# Nanobody variants against a Streptomyces DUF6907 protein

The target was a DUF6907 domain-containing protein from an unclassified Streptomyces, possibly a single domain of it.

Target sequence: MSAPRTATVRTTDHGDVTVTCPAWCLGAHDQDGYRADIAHDGPEHPFTYRGETVGSVLITQAPYAETTTRLAHGHVDLVIGGTSLDPAGLDELAAALVDYAVAVRRAARELAVILAGGGQ

Starting nanobody, numbered sequentially: EVQLVESGGGLVQAGGSLRLFCAASGFSFSRSSMAWLRQAPGKRREWVALISRKGYIYYADSVKDRFTISRDNAKNTVSLQMNSLKPEDTAIYFCARGGYLDVTLWGQGTQVTVSS

In silico complex, binder last:
């Protein structure tokens, strides 16, 4: 098992803030934002349609959030829309949605483990 | 206070270009998906472009290859570069926080008028 990982994040409102990254965090943190915006992000699982990434799901946590939960939670992006599709296009979209649903369900199981106190 | 403020609209000849800007304040911009929508008179509001928290980008088919959305998390801004403008692009353009599942904040909008 690796030692716990820390990161130093430069903030505009609280100087340098040191955080301990949970095991699922990739360790990449945006610099020069507000402390409340510091977030741990896990791996993204893409929603791919016609060769483009049109969304993703990941587990995220903002330990200093002021207006939203500080608990780990799922973040789901969905950026497809405004498109007219023929029957083949609808079939392709359906297949992509099924693949994405598998990823979302996996994220739900991982999140449940994290919230039960099983992981970082 | 939480708000989105659009700028850069105006009157432009067909074939011309405009760049819209949206300044965000009072919320976690870097953790938000951002979008541009537009509404022409008598038509429903439609999605133009979306840029997710992680930088994934979608364009409506009608603007693909002519419009470019970008974000600057250091400045809390999202931009829309509009090239090769057509009269059918005439609309009020709104900056929005959120994605297709929901919009959680709207700007007041900026008028874009493209003359033929």
């Amino acid at each position: 098992m690796s030692a716990p990982r820390t990161a130093t994040v430069r903030t505009t409102d609280h100087g340098d803030v040191t955080v301990t990254c949970p095991a699922w965090c990739l360790g990449a943190h945006d610099q020069d934002g507000y402390r409340a915006d510091i977030a741990h992000d896990g791996p993204e699982h893409p929603f791919t349609y016609r060769g483009e990434t049109v969304g993703s799901v990941l587990i995220t946590q903002a330990p200093y959030a002021e207006t939203t939960t500080r608990l780990a939670h799922g973040h789901v992006d969905l950026v497809i829309g405004g498109t007219s599709l023929d029957p083949a296009g609808l079939d392709e979209l359906a297949a992509a949605l099924v693949d994405y649903a598998v990823a979302v369900r996996r994220a739900a199981r991982e999140l449940a483990v994290i919230l039960a106190g099983g992981g970082q | 206070e939480v708000q989105l403020v659009e700028s850069g609209g105006g009157l432009v000849q067909a074939g011309g270009s405009l760049r819209l800007f949206c300044a965000a304040s009072g919320f976690s911009f870097s953790r938000s998906s951002m979008a541009w929508l537009r509404q022409a008179p008598g038509k429903r509001r439609e999605w133009v472009a979306l840029i997710s928290r992680k930088g994934y980008i979608y364009y409506a088919d009608s603007v693909k290859d002519r419009f470019t959305i970008s974000r600057d998390n250091a400045k809390n801004t999202v931009s829309l570069q509009m090239n090769s403008l057509k009269p059918e692009d005439t609309a009020i353009y709104f900056c929005a926080r959120g994605g297709y599942l929901d919009v959680t904040l709207w700007g007041q909008g900026t008028q874009v008028t493209v003359s033929s």

All structures and binding changes described here were computational predictions, and none was measured experimentally.

## Y100P

Y100P, in CDR3, was predicted to leave binding about the same. Tyr100 had rested against target Val79, Ile80 and Gly81, whereas proline touched target Leu78. The aromatic ring seemed dispensable, but with no gain, the starting design remained the running best.

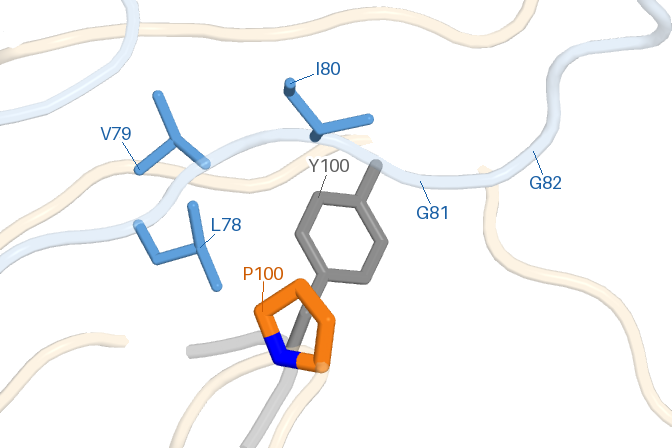
Y100P near target Leu78 through Gly82, with the old side chain gray, the new one orange and target residues blue. Only one of the repeated predictions is pictured each time, with dashes for its possible hydrogen bonds; the text goes by what most predictions agree on, which may be fewer bonds.

## S52H

The CDR2 change S52H was predicted to diminish binding sharply and was dropped. Ser52 had hydrogen-bonded to target Asp77. The variant could not be placed reliably, so crowding by the larger ring was only a possible explanation.

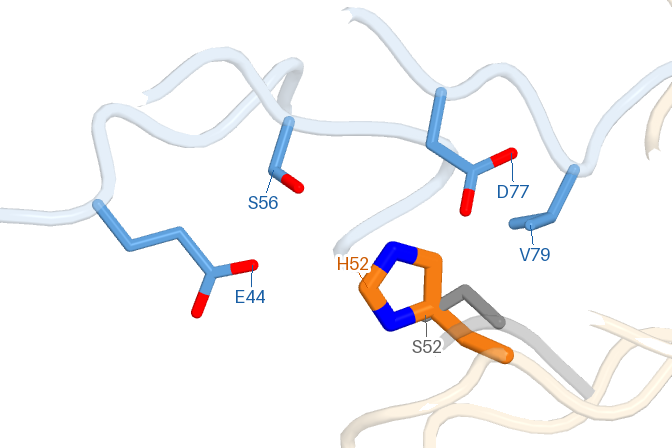
S52H with target Glu44, Ser56, Asp77 and Val79.

## S52I

A large loss of binding was also predicted for S52I, which was discarded. Again no dependable pose emerged. Isoleucine could not replace serine's hydrogen bond to target Asp77, and both substitutions suggested a preference for a small hydroxyl side chain.

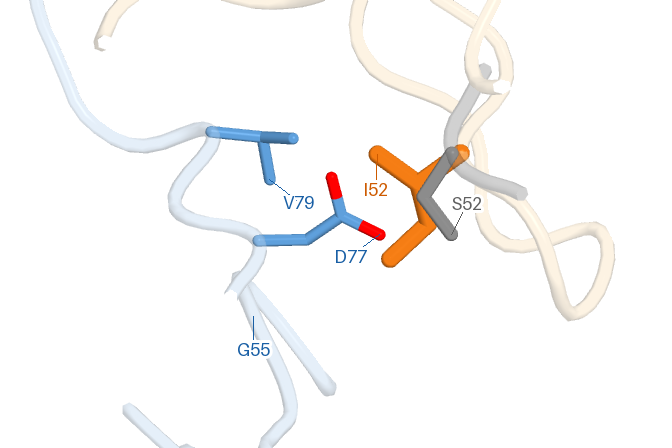
S52I with target Gly55, Asp77 and Val79.

## R31T + Y58P

Together, R31T in CDR1 and Y58P in CDR2 were predicted to diminish binding, and neither was kept. Arg31 had contacted target Asp37 and Ala62. Tyr58 had lain along target Val79 through Gly81, hydrogen-bonding to the Gly81 backbone and Thr83. The new pose was uncertain, and neither change could be blamed individually.

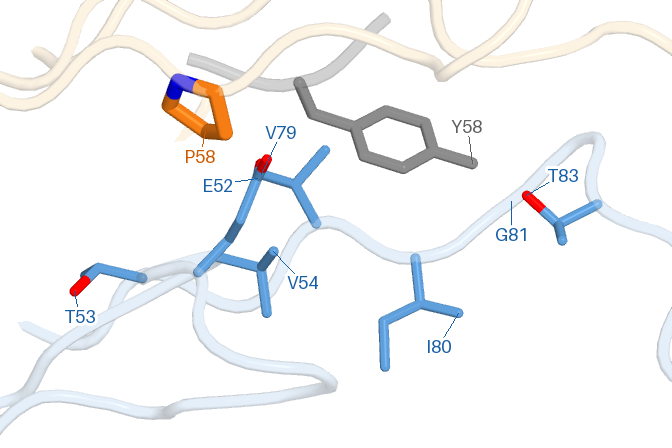
Y58P with target Glu52 through Val54, Val79 through Gly81, and Thr83.

## Y58G

Y58G was predicted to boost binding and became the running best. The tyrosine's contacts disappeared and the nanobody shifted, with Gly58 forming a backbone-to-backbone hydrogen bond to target Thr53. Framework Trp47 and Glu46 gained contact with target Val54 and Gly82, respectively. Binder Ser52 switched its hydrogen bond from target Asp77 to Glu44, and binder Arg53 left target His75. Removing the ring plausibly let CDR2 approach the target strand closely enough to pair backbones.

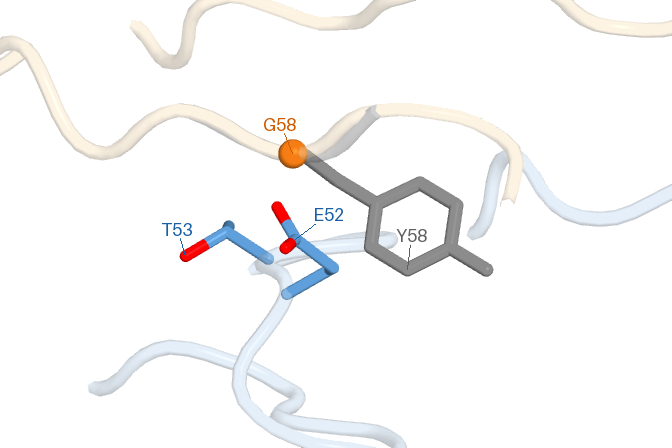
Y58G with target Glu52 and Thr53, the old binder overlaid on the new pose.

## S28T

In CDR1, S28T was predicted to diminish binding greatly and was set aside. Threonine preserved serine's hydrogen bond to target Asp37 and added packing there, while framework Asn73 lost its hydrogen bond to target Asp30. These modest differences did not readily explain so large a drop.

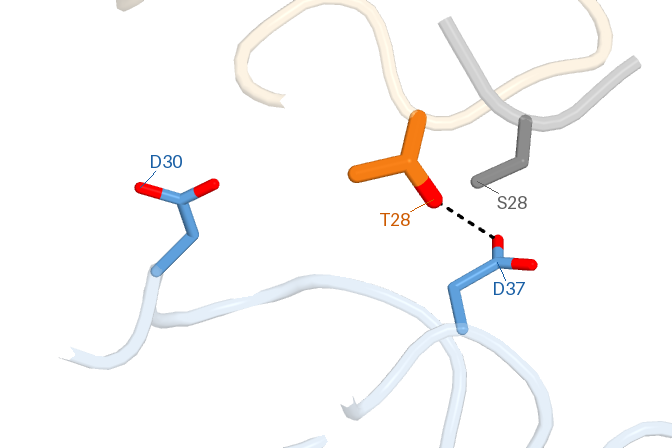
S28T with target Asp30 and Asp37.

## K54Y

Predicted binding fell steeply with K54Y, leaving the running best unchanged. Lys54, in CDR2, had formed a salt bridge with target Asp41 and a backbone hydrogen bond to Glu44; tyrosine merely leaned on Glu44. Binder Arg53 also lost contacts with target Leu58 and Thr60, and binder Asn73 its bond to target Asp30. This acidic patch probably needed the positive charge.

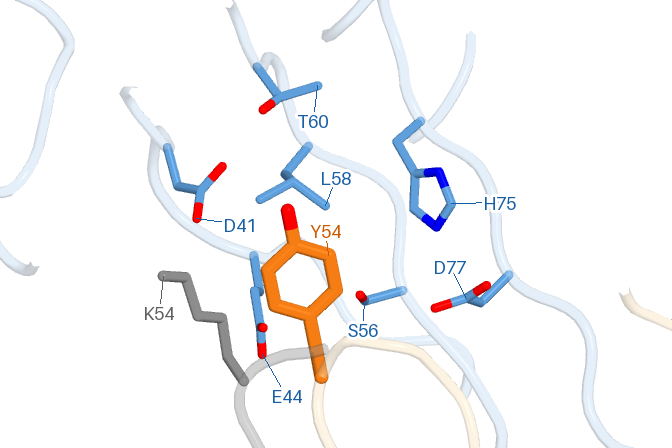
K54Y with target Asp41, Glu44, Ser56, Leu58, Thr60, His75 and Asp77.

## G26T

The CDR1 change G26T was predicted to boost binding and joined Y58G in the running best. Neither glycine nor threonine touched the target consistently. Elsewhere, binder Ser33 gained a backbone hydrogen bond to target Asp77 and binder Asn73 settled against target Asp30, while binder Glu46 left target Gly82. The benefit was presumably indirect, perhaps because threonine restricted the loop's flexibility.

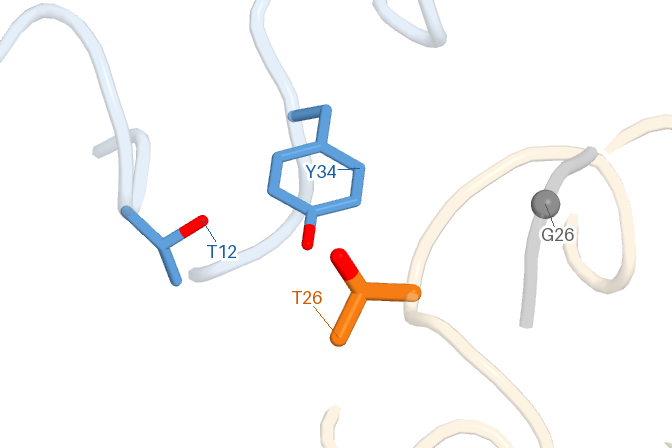
G26T with target Thr12 and Tyr34, the old binder overlaid on the new pose.

## S32Y + S52T

Combining S32Y and S52T was predicted to boost binding, and both entered the running best. In CDR1, Ser32 had only grazed target His75 and Asp77, and tyrosine made no lasting contact. Thr52 retained the hydrogen bond to target Glu44 and added packing on Ser56, while binder Arg31 lost touch with target Ala62. Threonine offered a hydroxyl with little extra bulk, but neither change was tested alone, so the credit stayed shared.

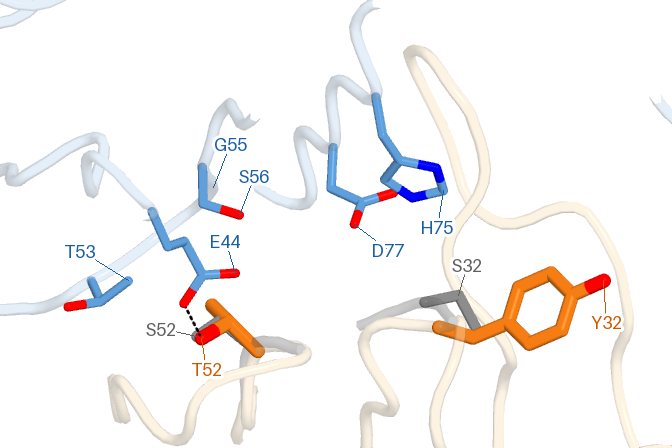
S32Y + S52T with target Glu44, Thr53, Gly55, Ser56, His75 and Asp77.

## F27L + T52L

F27L + T52L was predicted to diminish binding severely and was not retained. CDR1 position 27 had no consistent target contact with either residue. Leu52 touched target Glu44, Thr53, Gly55 and Ser56 but gave up the Glu44 hydrogen bond. Binder Arg53 lost its backbone bond to target Glu44 and its packing on Thr60, although CDR1 picked up contacts. The result fitted a need for a small hydroxyl at position 52, though F27L might have contributed by disturbing CDR1.

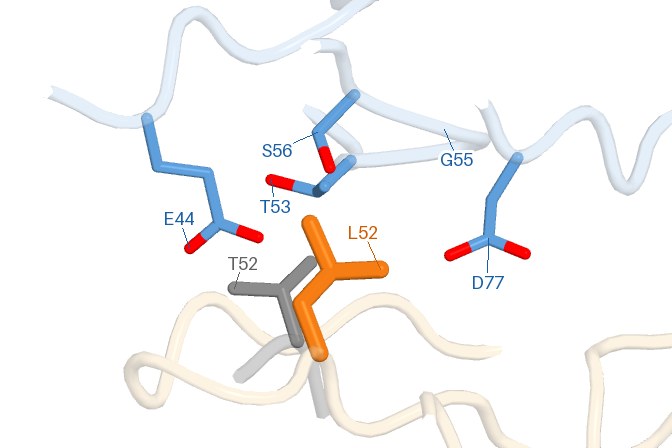
T52L with target Glu44, Thr53, Gly55, Ser56 and Asp77.

## S28T on the updated design

This time S28T was predicted to leave binding essentially unchanged, and it was not adopted. Ser28 now only rested on target Asp37; threonine added hydrogen bonds to it and touched target Gly33. The earlier penalty apparently depended on the surrounding sequence.

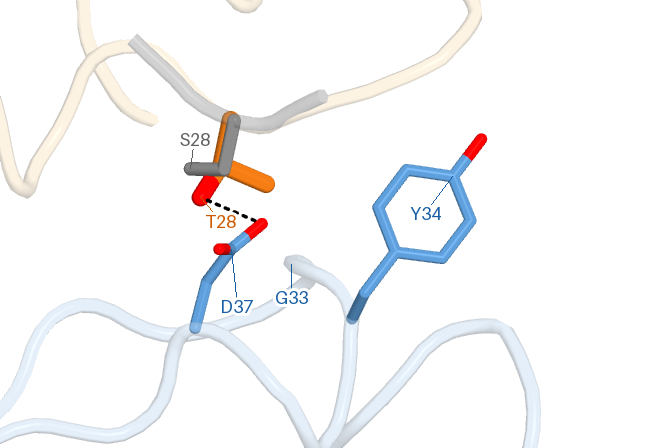
S28T with target Gly33, Tyr34 and Asp37.

## S28R

S28R made little predicted difference to binding, so serine stayed. Arginine kept the contact with target Asp37 and reached Tyr34 but formed no salt bridge. Simply placing a positive charge near an acid seemed insufficient.

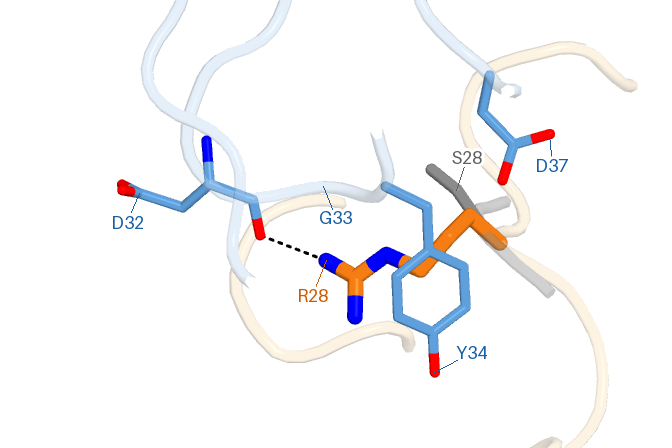
S28R with target Asp32, Gly33, Tyr34 and Asp37.

## D102E

Predicted binding held roughly level with D102E in CDR3, which was not carried forward. Asp102 had only brushed target Leu78, and the longer glutamate found no steady partner, consistent with a peripheral position.

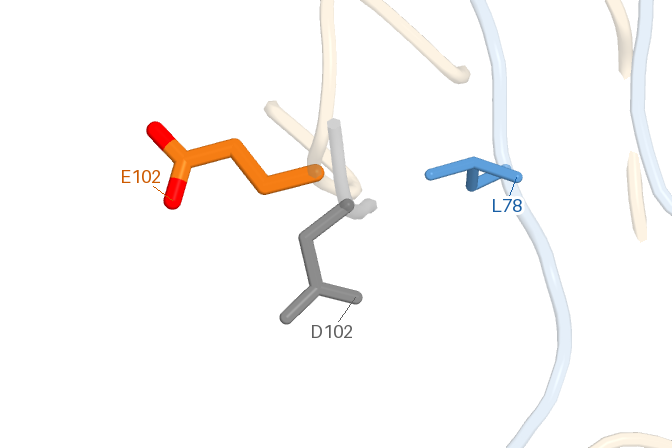
D102E with target Leu78.

## S28R + L50R

The pair S28R + L50R was predicted to diminish binding markedly and was dropped. Arg28 moved from target Asp37 to Gly33 and the Asp32 backbone. Leu50, in CDR2, had packed against target Thr53, Val54 and Val79; arginine still touched both valines and hydrogen-bonded to their backbones. However, binder Trp47 left target Val54, and binder Arg31 and Arg53 lost contacts with target Thr68 and Thr60, respectively. Because S28R alone was neutral, L50R was the likelier cause, probably by forcing a charge into a hydrophobic patch.

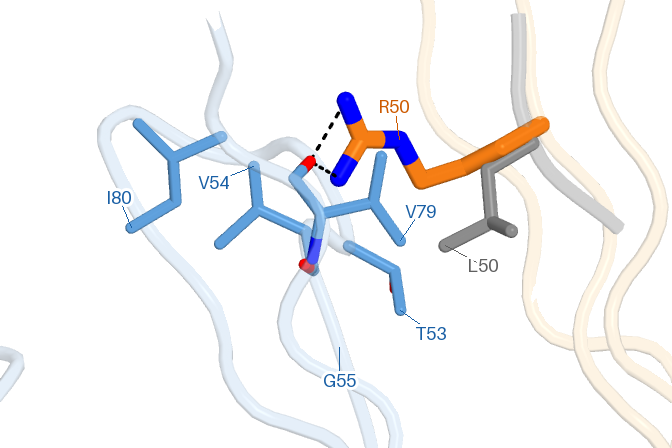
L50R with target Thr53, Val54, Gly55, Val79 and Ile80.

## R53Y

R53Y, in CDR2, was predicted to diminish binding, so arginine remained. Tyrosine hydrogen-bonded to target Asp41 and Thr60, kept contact with Leu58 and reached His75. It lacked arginine's salt bridge to Asp41 and backbone bond to target Glu44, suggesting that neutral contacts could not replace the charge.

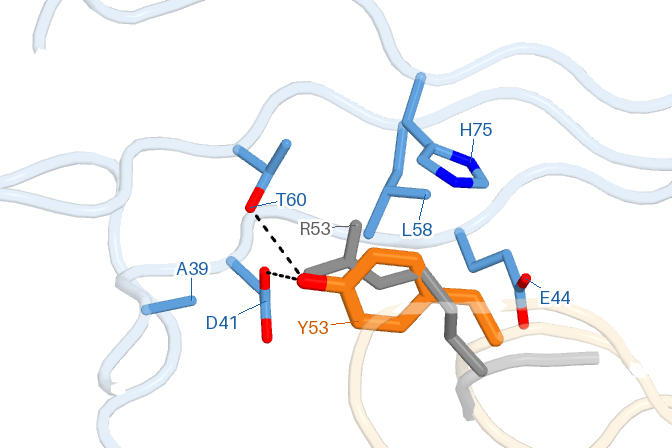
R53Y with target Ala39, Asp41, Glu44, Leu58, Thr60 and His75.

## R31K + Y59R

With R31K + Y59R, predicted binding diminished, and neither change was kept. Lys31 maintained the salt bridge to target Asp37 but lost arginine's hydrogen bond to Thr68. In CDR2, Arg59 preserved tyrosine's backbone bond to target Glu52 and added a salt bridge there, while framework Lys64 lost its own bridge to Glu52. The new ion pair thus appeared only to replace an existing one, and either change could have caused the decline.

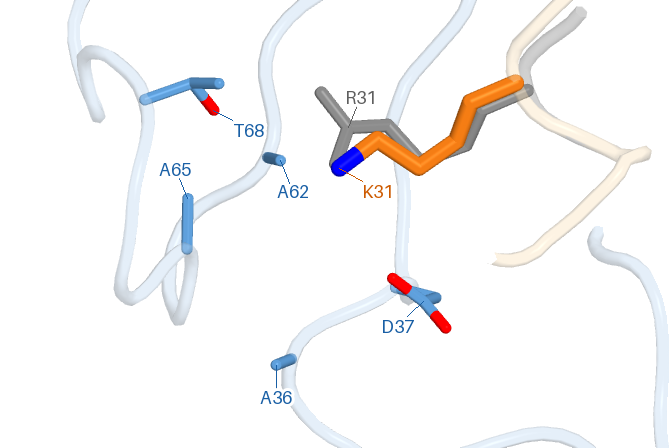
R31K with target Ala36, Asp37, Ala62, Ala65 and Thr68.

## The overall best design

The best design carried G26T + S32Y + S52T + Y58G. It was predicted to bind far better than the starting nanobody, with moderate confidence in the modelled interface.

Final sequence: EVQLVESGGGLVQAGGSLRLFCAASTFSFSRYSMAWLRQAPGKRREWVALITRKGYIGYADSVKDRFTISRDNAKNTVSLQMNSLKPEDTAIYFCARGGYLDVTLWGQGTQVTVSS

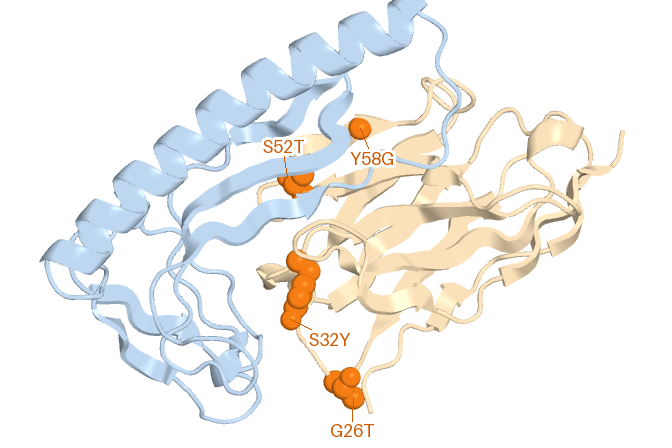
The final complex, with the target pale blue, the binder pale orange and side chains differing from the start as orange spheres.

## What the predictions favor

The predictions favored positive side chains facing the target's acids: binder Arg53 and Lys54 at Asp41, Arg31 at Asp37, and Lys64 at Glu52. The evidence was clearest at positions 53 and 54, where tyrosine diminished predicted binding. Target Val54 and Val79 appeared to need hydrophobic partners, supplied by binder Trp47 and Leu50, so a charge at position 50 looked worth avoiding.

Binder position 52 suited serine or threonine, bonding to target Glu44; every variant with a larger residue there fared much worse. Glycine at binder position 58 favored a pose in which the backbones of neighboring Ile57 and Tyr59 ultimately bonded to target Thr53 and Glu52. Binder Ser33 and Gly99 held target Asp77, though neither was varied.

Thr26 seemed to help indirectly, and Tyr32 was supported only alongside Thr52. The changes tried at binder positions 28, 100 and 102 brought no predicted gain.